The target was a DUF6630 family protein from Riemerella anatipestifer.

Target sequence: MHNGLTFNSDWKVDYDDLSQFISEEIQQEFTIKDKEMWQIAEKIEKESDFTMLNIDTQMDSYSLFICEKSEKERILEIARKLDFPIEAHF

Starting nanobody, numbered sequentially along the chain: QVQLVESGGGLVRTGGSLRLSCAASGSNADIIYAKWYRQAPGLQREWIATIRSSGRTDYASSVEGRFTGSRENEETVYLYLNNLEPEDTAVYYCEVFILSTLRFYWGQGTQVTVSS

Computed backbone of the complex, before any changes:
């Protein structure tokens, strides 16, 4: 069970934990089929009203969060303006 | 600087109601997502509700039907606690994602105590 708005992991991701995080955030069962993060994010977008973004920690690690697709462009635009490292394809 | 303040807790009898408030202060605060959690002494923190920018709200099964989350505006969200039971006694926290800073913030918590 996660305790917060982000999923944080080093490069050795526990995909069962990630799948649970995603399922809880989108409130529907989500199964990870392909273990590439961009494929996981793409599947989230295809199967729900949500997307997954990464905050680049500048380390071999992930800080992932789920937001509604309708907010994605606003978040990315503000990230560019603030030079804040949010990634949509990672 | 953004600060997040939970309020509205207190002492209430079984069956009573409270309204908790989670308010962001600071220039251009804009809550995109809010989650409510609670933590009783000696127990792990428990997620109880998520309030999204769209107004969509999701609940843990332990509180569904009794608690209602709502958004007042970009800076404030509420959690309405109804039909309270002694087992709801805890410190209640909110965690928010603020659009203008792209940061996640936690409040200091507000105590809810339900007497039998």
């Amino acid at each position: 069970m996660h305790n917060g708005l982000t999923f944080n992991s080093d490069w050795k991701v526990d995909y069962d934990d990630l799948s649970q995080f995603i399922s809880e955030e989108i409130q529907q069962e989500f199964t990870i089929k392909d273990k590439e993060m961009w494929q996981i994010a793409e599947k989230i977008e295809k199967e729900s009203d949500f997307t997954m973004l990464n905050i680049d920690t500048q380390m071999d690690s992930y800080s992932l969060f789920i937001c509604e697709k309708s907010e994605k462009e606003r978040i990315l635009e503000i990230a560019r303006k603030l030079d804040f490292p949010i990634e949509a394809h990672f | 600087q953004v600060q997040l303040v939970e309020s509205g807790g207190g002492l209430v009898r079984t069956g009573g109601s409270l309204r908790l408030s989670c308010a962001a202060s600071g220039s251009n605060a804009d809550i995109i997502y809010a989650k409510w959690y609670r933590q009783a002494p000696g127990l792990q923190r428990e997620w109880i509700a998520t309030i999204r920018s769209s107004g969509r709200t999701d609940y843990a099964s332990s509180v569904e039907g009794r608690f209602t989350g709502s958004r007042e505006n970009e800076e404030t969200v509420y959690l309405y606690l109804n039909n309270l039971e002694p087992e709801d006694t805890a410190v209640y926290y909110c965690e928010v994602f603020i659009l203008s800073t792209l940061r996640f913030y936690w409040g200091q918590g507000t105590q809810v105590t339900v007497s039998s």

Nothing here was measured: every structure and every effect on binding was computed.

The first step changed binder Ile32 to Leu in CDR1 and Leu102 to Ile in CDR3. Ile32 had rested on target Glu71, and Leu102 on a hydrophobic patch formed by target Ile78, Ala79, Leu82, Phe84 and Ile86. The variant was predicted to bind worse. It could not be placed reliably on the target, leaving no contacts to explain why two such conservative swaps hurt.

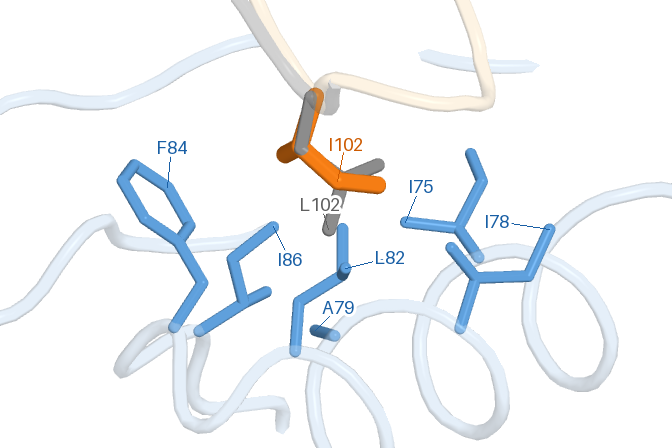
Leu102 to Ile near target Ile78, Leu82 and Phe84, with the old side chain gray, the new one orange and target residues blue. The close-ups each come from a single predicted structure, whose polar contacts are dashed; the description keeps to bonds found in a majority of the models.

Next came Ser53 to Leu and Ser54 to Thr in CDR2, with Phe97 to Leu in CDR3. Both serines had hydrogen-bonded to target Glu68, Ser53 also to Glu71, and Phe97 had lain against target Phe65. Per the model, these swaps probably lowered affinity. The binding position became uncertain. Leucine cannot replace a hydroxyl's hydrogen bonds, which may have mattered at position 53.

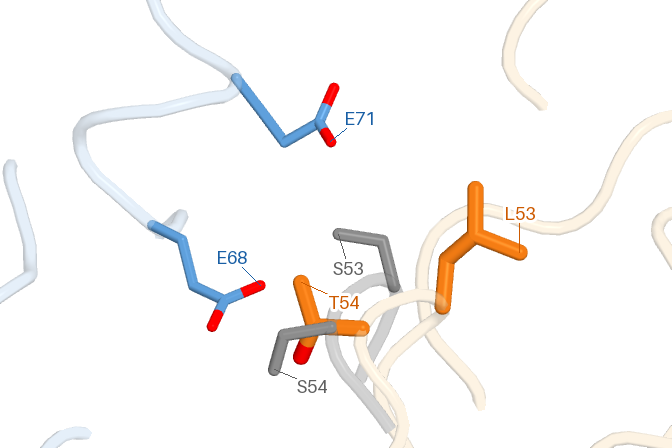
Ser53 to Leu and Ser54 to Thr, overlaid on the parent's pose, beside target Glu68 and Glu71.

Ile32 to Leu was then paired with Asp58 to Ser in CDR2. The old residues had touched target Glu71 and Gln27, respectively. In this model, the pair appeared to leave the binder far better at binding, and the variant became the parent sequence. Leu32 kept Glu71 and also reached Ile75 on the same target helix, while Ser58 stayed on Gln27. Binder Ser53 lost its hydrogen bond to Glu71. Extra hydrophobic packing and one less negative charge near an acidic surface could each have helped.

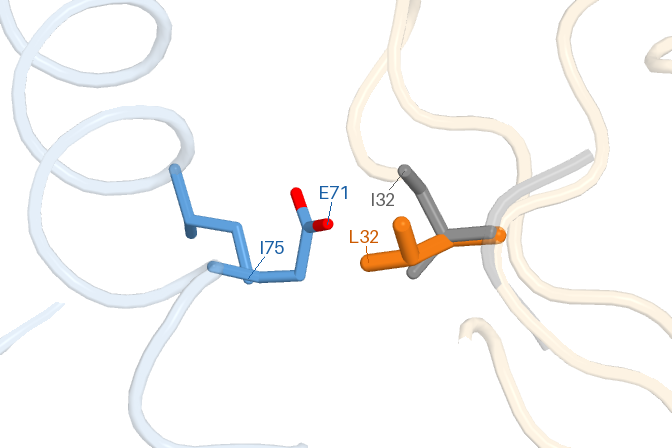
Ile32 to Leu beside target Glu71 and Ile75.

The following step combined Ser53 to Asp with Glu95 to Leu and Leu102 to Tyr in CDR3. Ser53 had hydrogen-bonded to target Glu68, Glu95 had packed against target Gly4 and Leu5 and bonded to the Leu5 backbone, and Leu102 had covered the hydrophobic patch. Following these swaps, predicted binding was much weaker. No dependable arrangement emerged. Charge repulsion at 53, a lost hydrogen bond at 95 and crowding at 102 were all plausible causes.

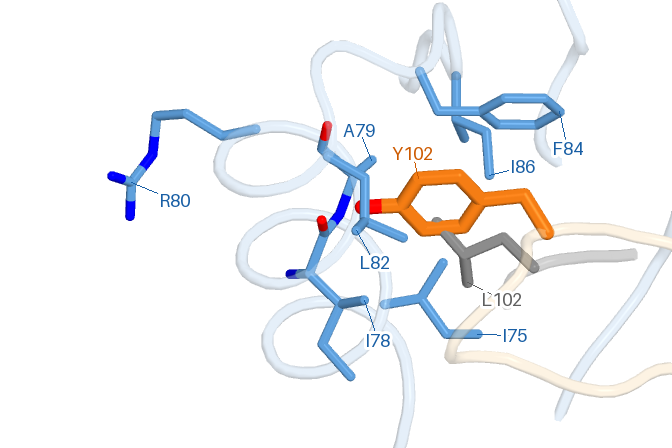
Leu102 to Tyr, overlaid on the parent's pose, among target Ile78, Leu82, Phe84 and Ile86.

Three CDR2 swaps followed: Arg52 to Trp, Ser54 to Lys and Tyr59 to Gln. Arg52 had bonded to the backbone of target Glu25 and leaned on Phe50, Ser54 had bonded to target Glu68, and Tyr59 had no consistent partner. The computed outcome was a gain in binding, and all three were carried forward. Trp52 packed against Phe50 and Glu68, while Lys54 and Gln59 only grazed target Glu71 and Gln27. Binder Tyr33 gained packing and a hydrogen bond with Glu68, and framework Tyr37 settled against target Gly4, though Leu99 left target Ile75. The broad indole and Tyr33's new grip may have outweighed the lost bonds.

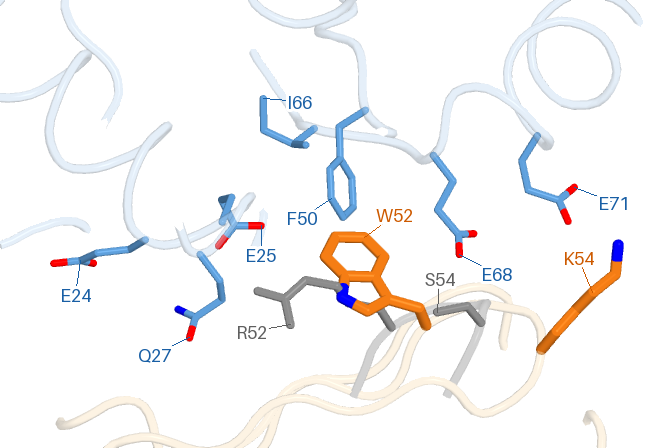
Arg52 to Trp and Ser54 to Lys near target Glu25, Phe50, Glu68 and Glu71.

The next swaps were Tyr33 to Gln in CDR1 and Ser100 to Ala in CDR3. Tyr33 had lain along a target strand at Cys67 and Glu68, bonding to both the backbone and side chain of Glu68; Ser100 had only brushed target Leu82. Under these swaps, modelled binding was worse. Gln33 bonded to the backbone of target Ile66 instead, and Ala100 lightly touched target Ile78 and Leu82. That bond was probably poor compensation for the tyrosine's ring and hydroxyl.

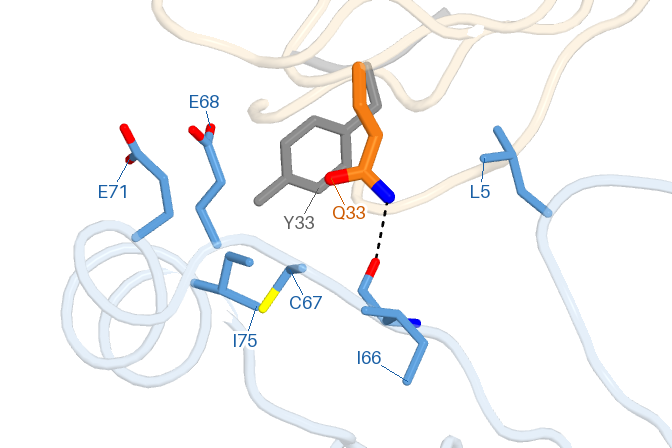
Tyr33 to Gln beside target Ile66, Cys67 and Glu68.

In CDR2, Arg56 to Leu was tried with Ser58 to Met. Arg56 had formed a salt bridge with target Asp49 and rested on Phe50, while Ser58 had touched target Gln27. This variant would probably bind far worse, according to the prediction. Leu56 barely reached Phe50, and binder Tyr33 lost a hydrogen bond to target Glu68. Met58 spread across target Ile26, Gln27 and Phe50, but the added packing apparently could not replace the polar contacts.

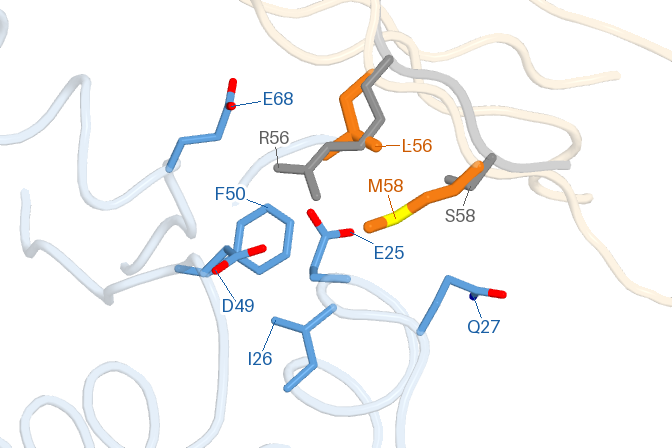
Ser58 to Met and Arg56 to Leu near target Ile26, Gln27, Asp49 and Phe50.

Another step joined Tyr33 to Gln with Arg56 to Lys. Tyr33 had held target Cys67 and Glu68, and Arg56 had held Asp49 and Phe50. The model indicated that this probably reduced affinity. Gln33 bonded to the target's Ile66 backbone and touched Cys67, Lys56 only skimmed its two partners, and framework Arg45 came off target Asn3. Positive charge alone did not preserve the salt bridge, perhaps because it needed arginine's longer reach and flat guanidinium group.

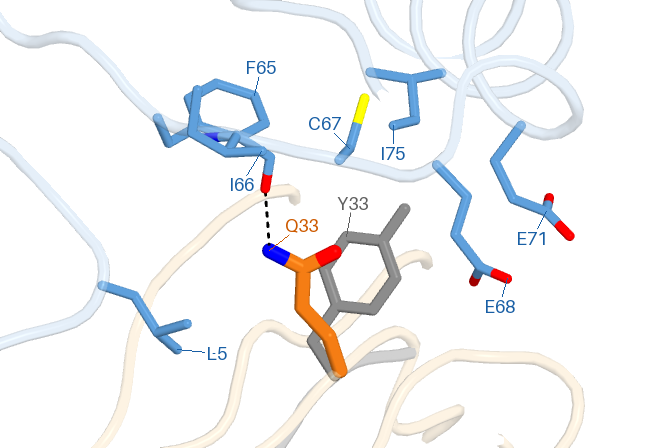
Tyr33 to Gln along target Ile66, Cys67 and Glu68.

CDR3 then received Glu95 to Gln and Leu99 to Pro. Glu95 had engaged target Gly4 and Leu5, and Leu99 had packed against Arg74 and Ile78 on the target helix. In the model, the binder appeared to be left worse at binding. Gln95 kept the old contacts, whereas Pro99 scarcely met the helix. Binder Phe97 gained target Ile75, but Ser53 lost a backbone hydrogen bond to target Glu68 and a bond to Glu71 that had reappeared in the parent sequence. The short, rigid proline seemed the likelier cause.

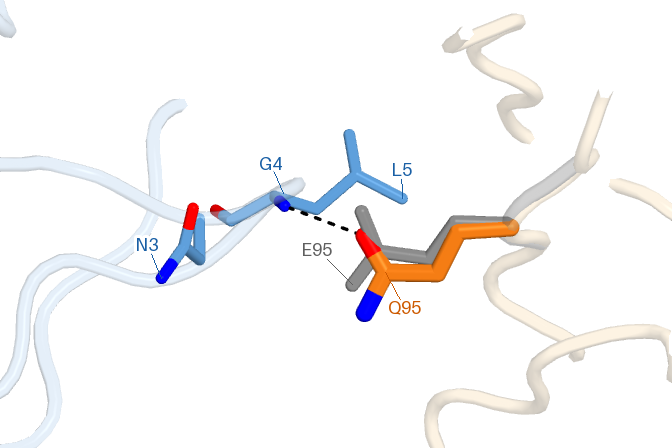
Glu95 to Gln beside target Asn3, Gly4 and Leu5.

Leu32 to Glu came next, with Trp52 to Asn. Leu32 had packed against target Glu71 and Ile75, and Trp52 against target Phe50 and Glu68. After these swaps, the binder was expected to bind much more weakly. It adopted a different pose, with Glu32 on target Ile55 and Asn52 faintly touching target Thr57 and Met59. Placing an acid beside Glu71 while removing a large aromatic surface probably undermined the original fit.

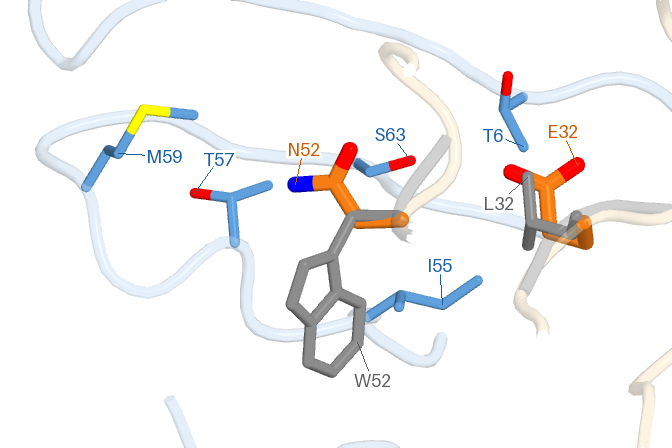
Leu32 to Glu and Trp52 to Asn, with the old binder overlaid on the new pose, near target Ile55, Thr57 and Met59.

The next step made Arg56 to Thr and Leu102 to Ile. Arg56 had paired with target Asp49 and lain on Phe50, while Leu102 had occupied the hydrophobic patch. The predicted outcome was a loss of binding. Thr56 found no lasting partner, and Ile102 traded target Leu82 for Ile75. Binder Phe97 also gained Ile75, while Arg45 lost target Asn3. Since the patch stayed covered, the missing salt bridge was the more apparent explanation.

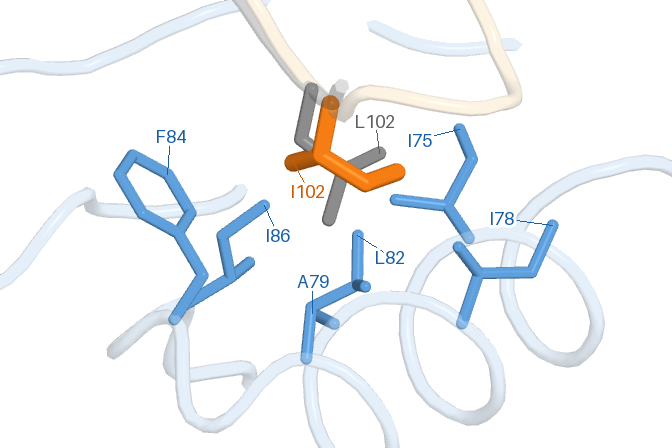
Leu102 to Ile among target Ile75, Ile78, Leu82 and Phe84.

Leu102 to Val was then combined with Phe104 to Ile, also in CDR3. Leu102 had sat in the same patch, and Phe104 had touched target Leu5, Thr6 and Phe65. With this pair, computed binding was better, giving a new parent sequence. Val102 kept the patch except for Leu82, and Ile104 kept only Leu5. However, binder Phe97 and Leu99 both gained target Ile75, and Lys54 formed a salt bridge with target Glu71 as Ser53 lost its bond there. The smaller side chains may have let the binder settle closer to the helix, though neither was tested alone.

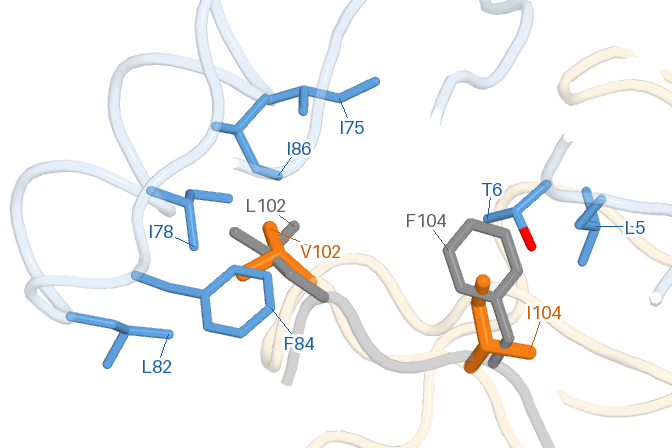
Leu102 to Val and Phe104 to Ile near target Leu5, Ile78, Phe84 and Ile86.

Tyr33 to Ile followed, together with Arg103 to Trp in CDR3. Tyr33 had packed against target Cys67 and Glu68 and bonded to the latter, while Arg103 had rested on target Phe84. The model suggested that this variant bound worse. Ile33 touched target Leu5 and Cys67, and Trp103 stayed on Phe84. Binder Asp30 gained a salt bridge with target Arg74 and Trp52 gained target Ile66 and Cys67, while Phe97 lost Ile75. As with glutamine at 33, losing the bonds to Glu68 was the likely cost.

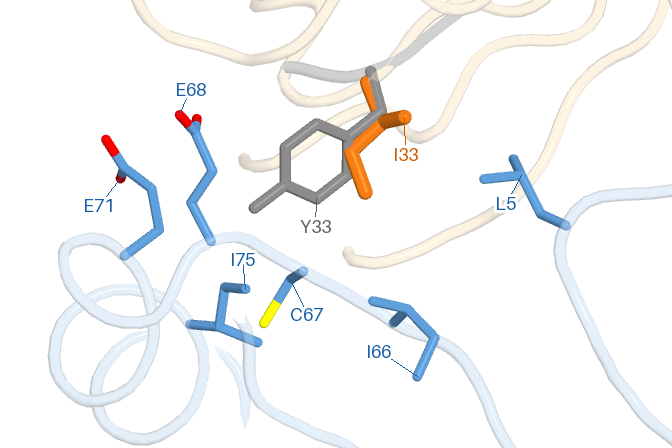
Tyr33 to Ile beside target Leu5, Cys67 and Glu68.

In CDR1, Leu32 to Arg was paired with Lys35 to Arg. Leu32 had touched target Glu71 and Ile75, and Lys35 had packed against target Gly4 and Leu5 while forming a salt bridge with Glu25. Per the model, these swaps probably lowered affinity sharply. Arg35 kept Leu5 and Glu25 but not Gly4. Arg32 formed a salt bridge with Glu71, yet binder Lys54 lost its own, Ser53 left Glu71, and neither Arg32 nor Leu99 packed against Ile75. The new charge pair seemed merely to displace an existing one at the expense of hydrophobic contact.

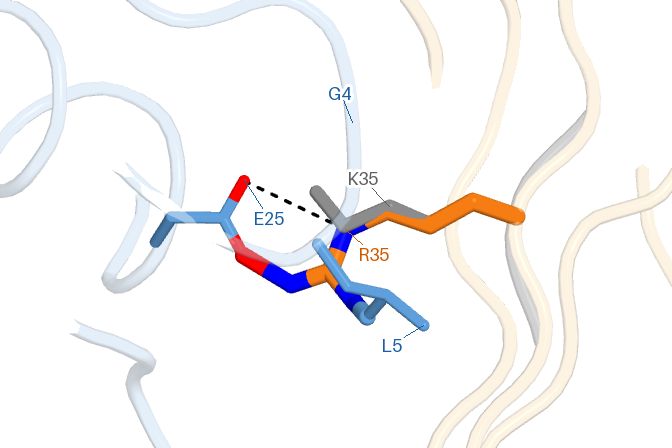
Lys35 to Arg beside target Gly4, Leu5 and Glu25.

The next pair was Leu99 to Tyr and Val102 to Trp. Leu99 had packed against target Arg74, Ile75 and Ile78, and Val102 against Ile78, Ala79, Phe84 and Ile86. These swaps appeared, in the model, to leave the binder far worse at binding. The complex had no trustworthy pose. Two large rings may have overfilled a surface suited to compact side chains.

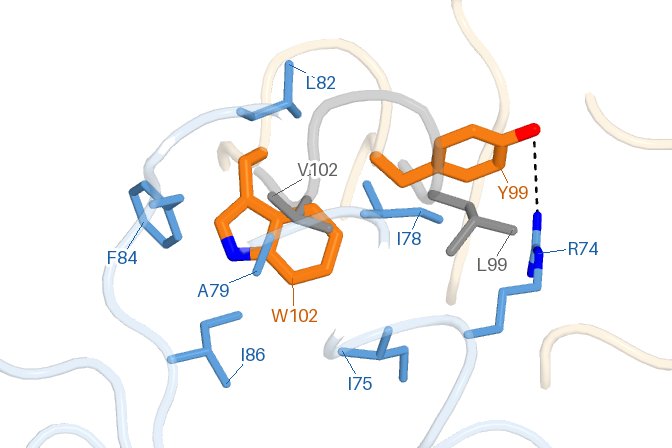
Val102 to Trp and Leu99 to Tyr near target Arg74, Ile75, Ile78 and Phe84.

Leu99 to Tyr was also tried with Thr101 to Asp in CDR3. Leu99 had lain across the target helix, and Thr101 had just grazed target Leu82. Following this pair, predicted binding was much weaker. Tyr99 hydrogen-bonded to target Glu71 and Arg74 and packed against Arg74 and Ile78, but missed Ile75; Asp101 still grazed Leu82. Losing Ile75 or putting a charge beside a hydrophobic residue may have hurt, though the contacts did not explain so large a drop.

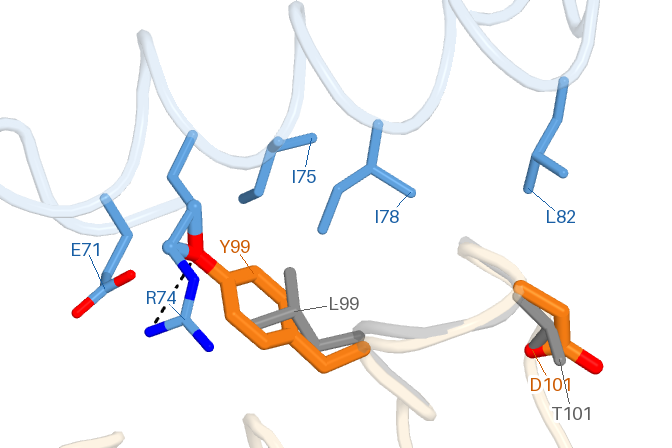
Leu99 to Tyr and Thr101 to Asp near target Glu71, Arg74, Ile75 and Leu82.

The best design came from the step that made Leu102 to Val and Phe104 to Ile. It also carried Ile32 to Leu, Asp58 to Ser, Arg52 to Trp, Ser54 to Lys and Tyr59 to Gln, and was predicted to bind far better than the start, with a confidently modelled interface.

Its sequence: QVQLVESGGGLVRTGGSLRLSCAASGSNADILYAKWYRQAPGLQREWIATIWSKGRTSQASSVEGRFTGSRENEETVYLYLNNLEPEDTAVYYCEVFILSTVRIYWGQGTQVTVSS

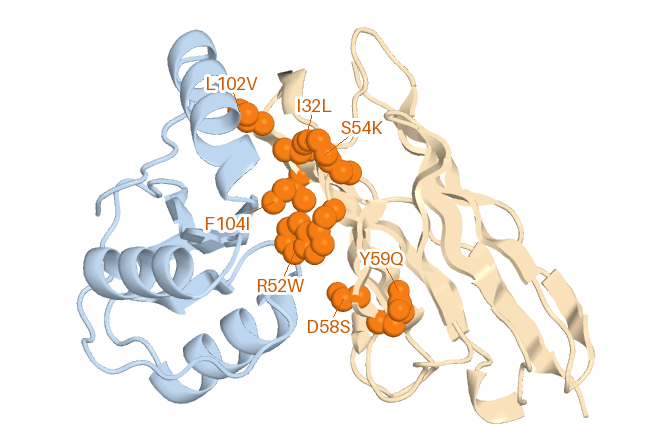
The whole final complex, with the target pale blue, the binder pale orange and side chains that differ from the start as orange spheres.

Because swaps always came in groups, preferences at single positions remained inferences. The predictions favored hydrophobic cover for target Ile75, Ile78 and the neighboring patch, supplied by binder Leu32, Phe97, Leu99 and a compact Val102. Around target Glu68 and Glu71, they favored hydrogen-bond donors and positive charge, from Tyr33, Ser53 and Lys54. Target Phe50 and Asp49 suited an aromatic Trp52 and a long, basic Arg56, with a small, neutral Ser58 beside target Gln27. Binder Lys35, Tyr37, Glu95 and Ile104 held the target's N-terminal loop through packing and backbone hydrogen bonds, with Lys35 also pairing with target Glu25.

The predictions disfavored designs with either charge at binder position 32, leucine or aspartate at 53, proline or tyrosine at 99, or a large aromatic at 102. Every variant that replaced Tyr33 or Arg56 also fared worse, and new contacts tended to disappoint when they came at the cost of the hold on target Asp49, Glu68 or Ile75.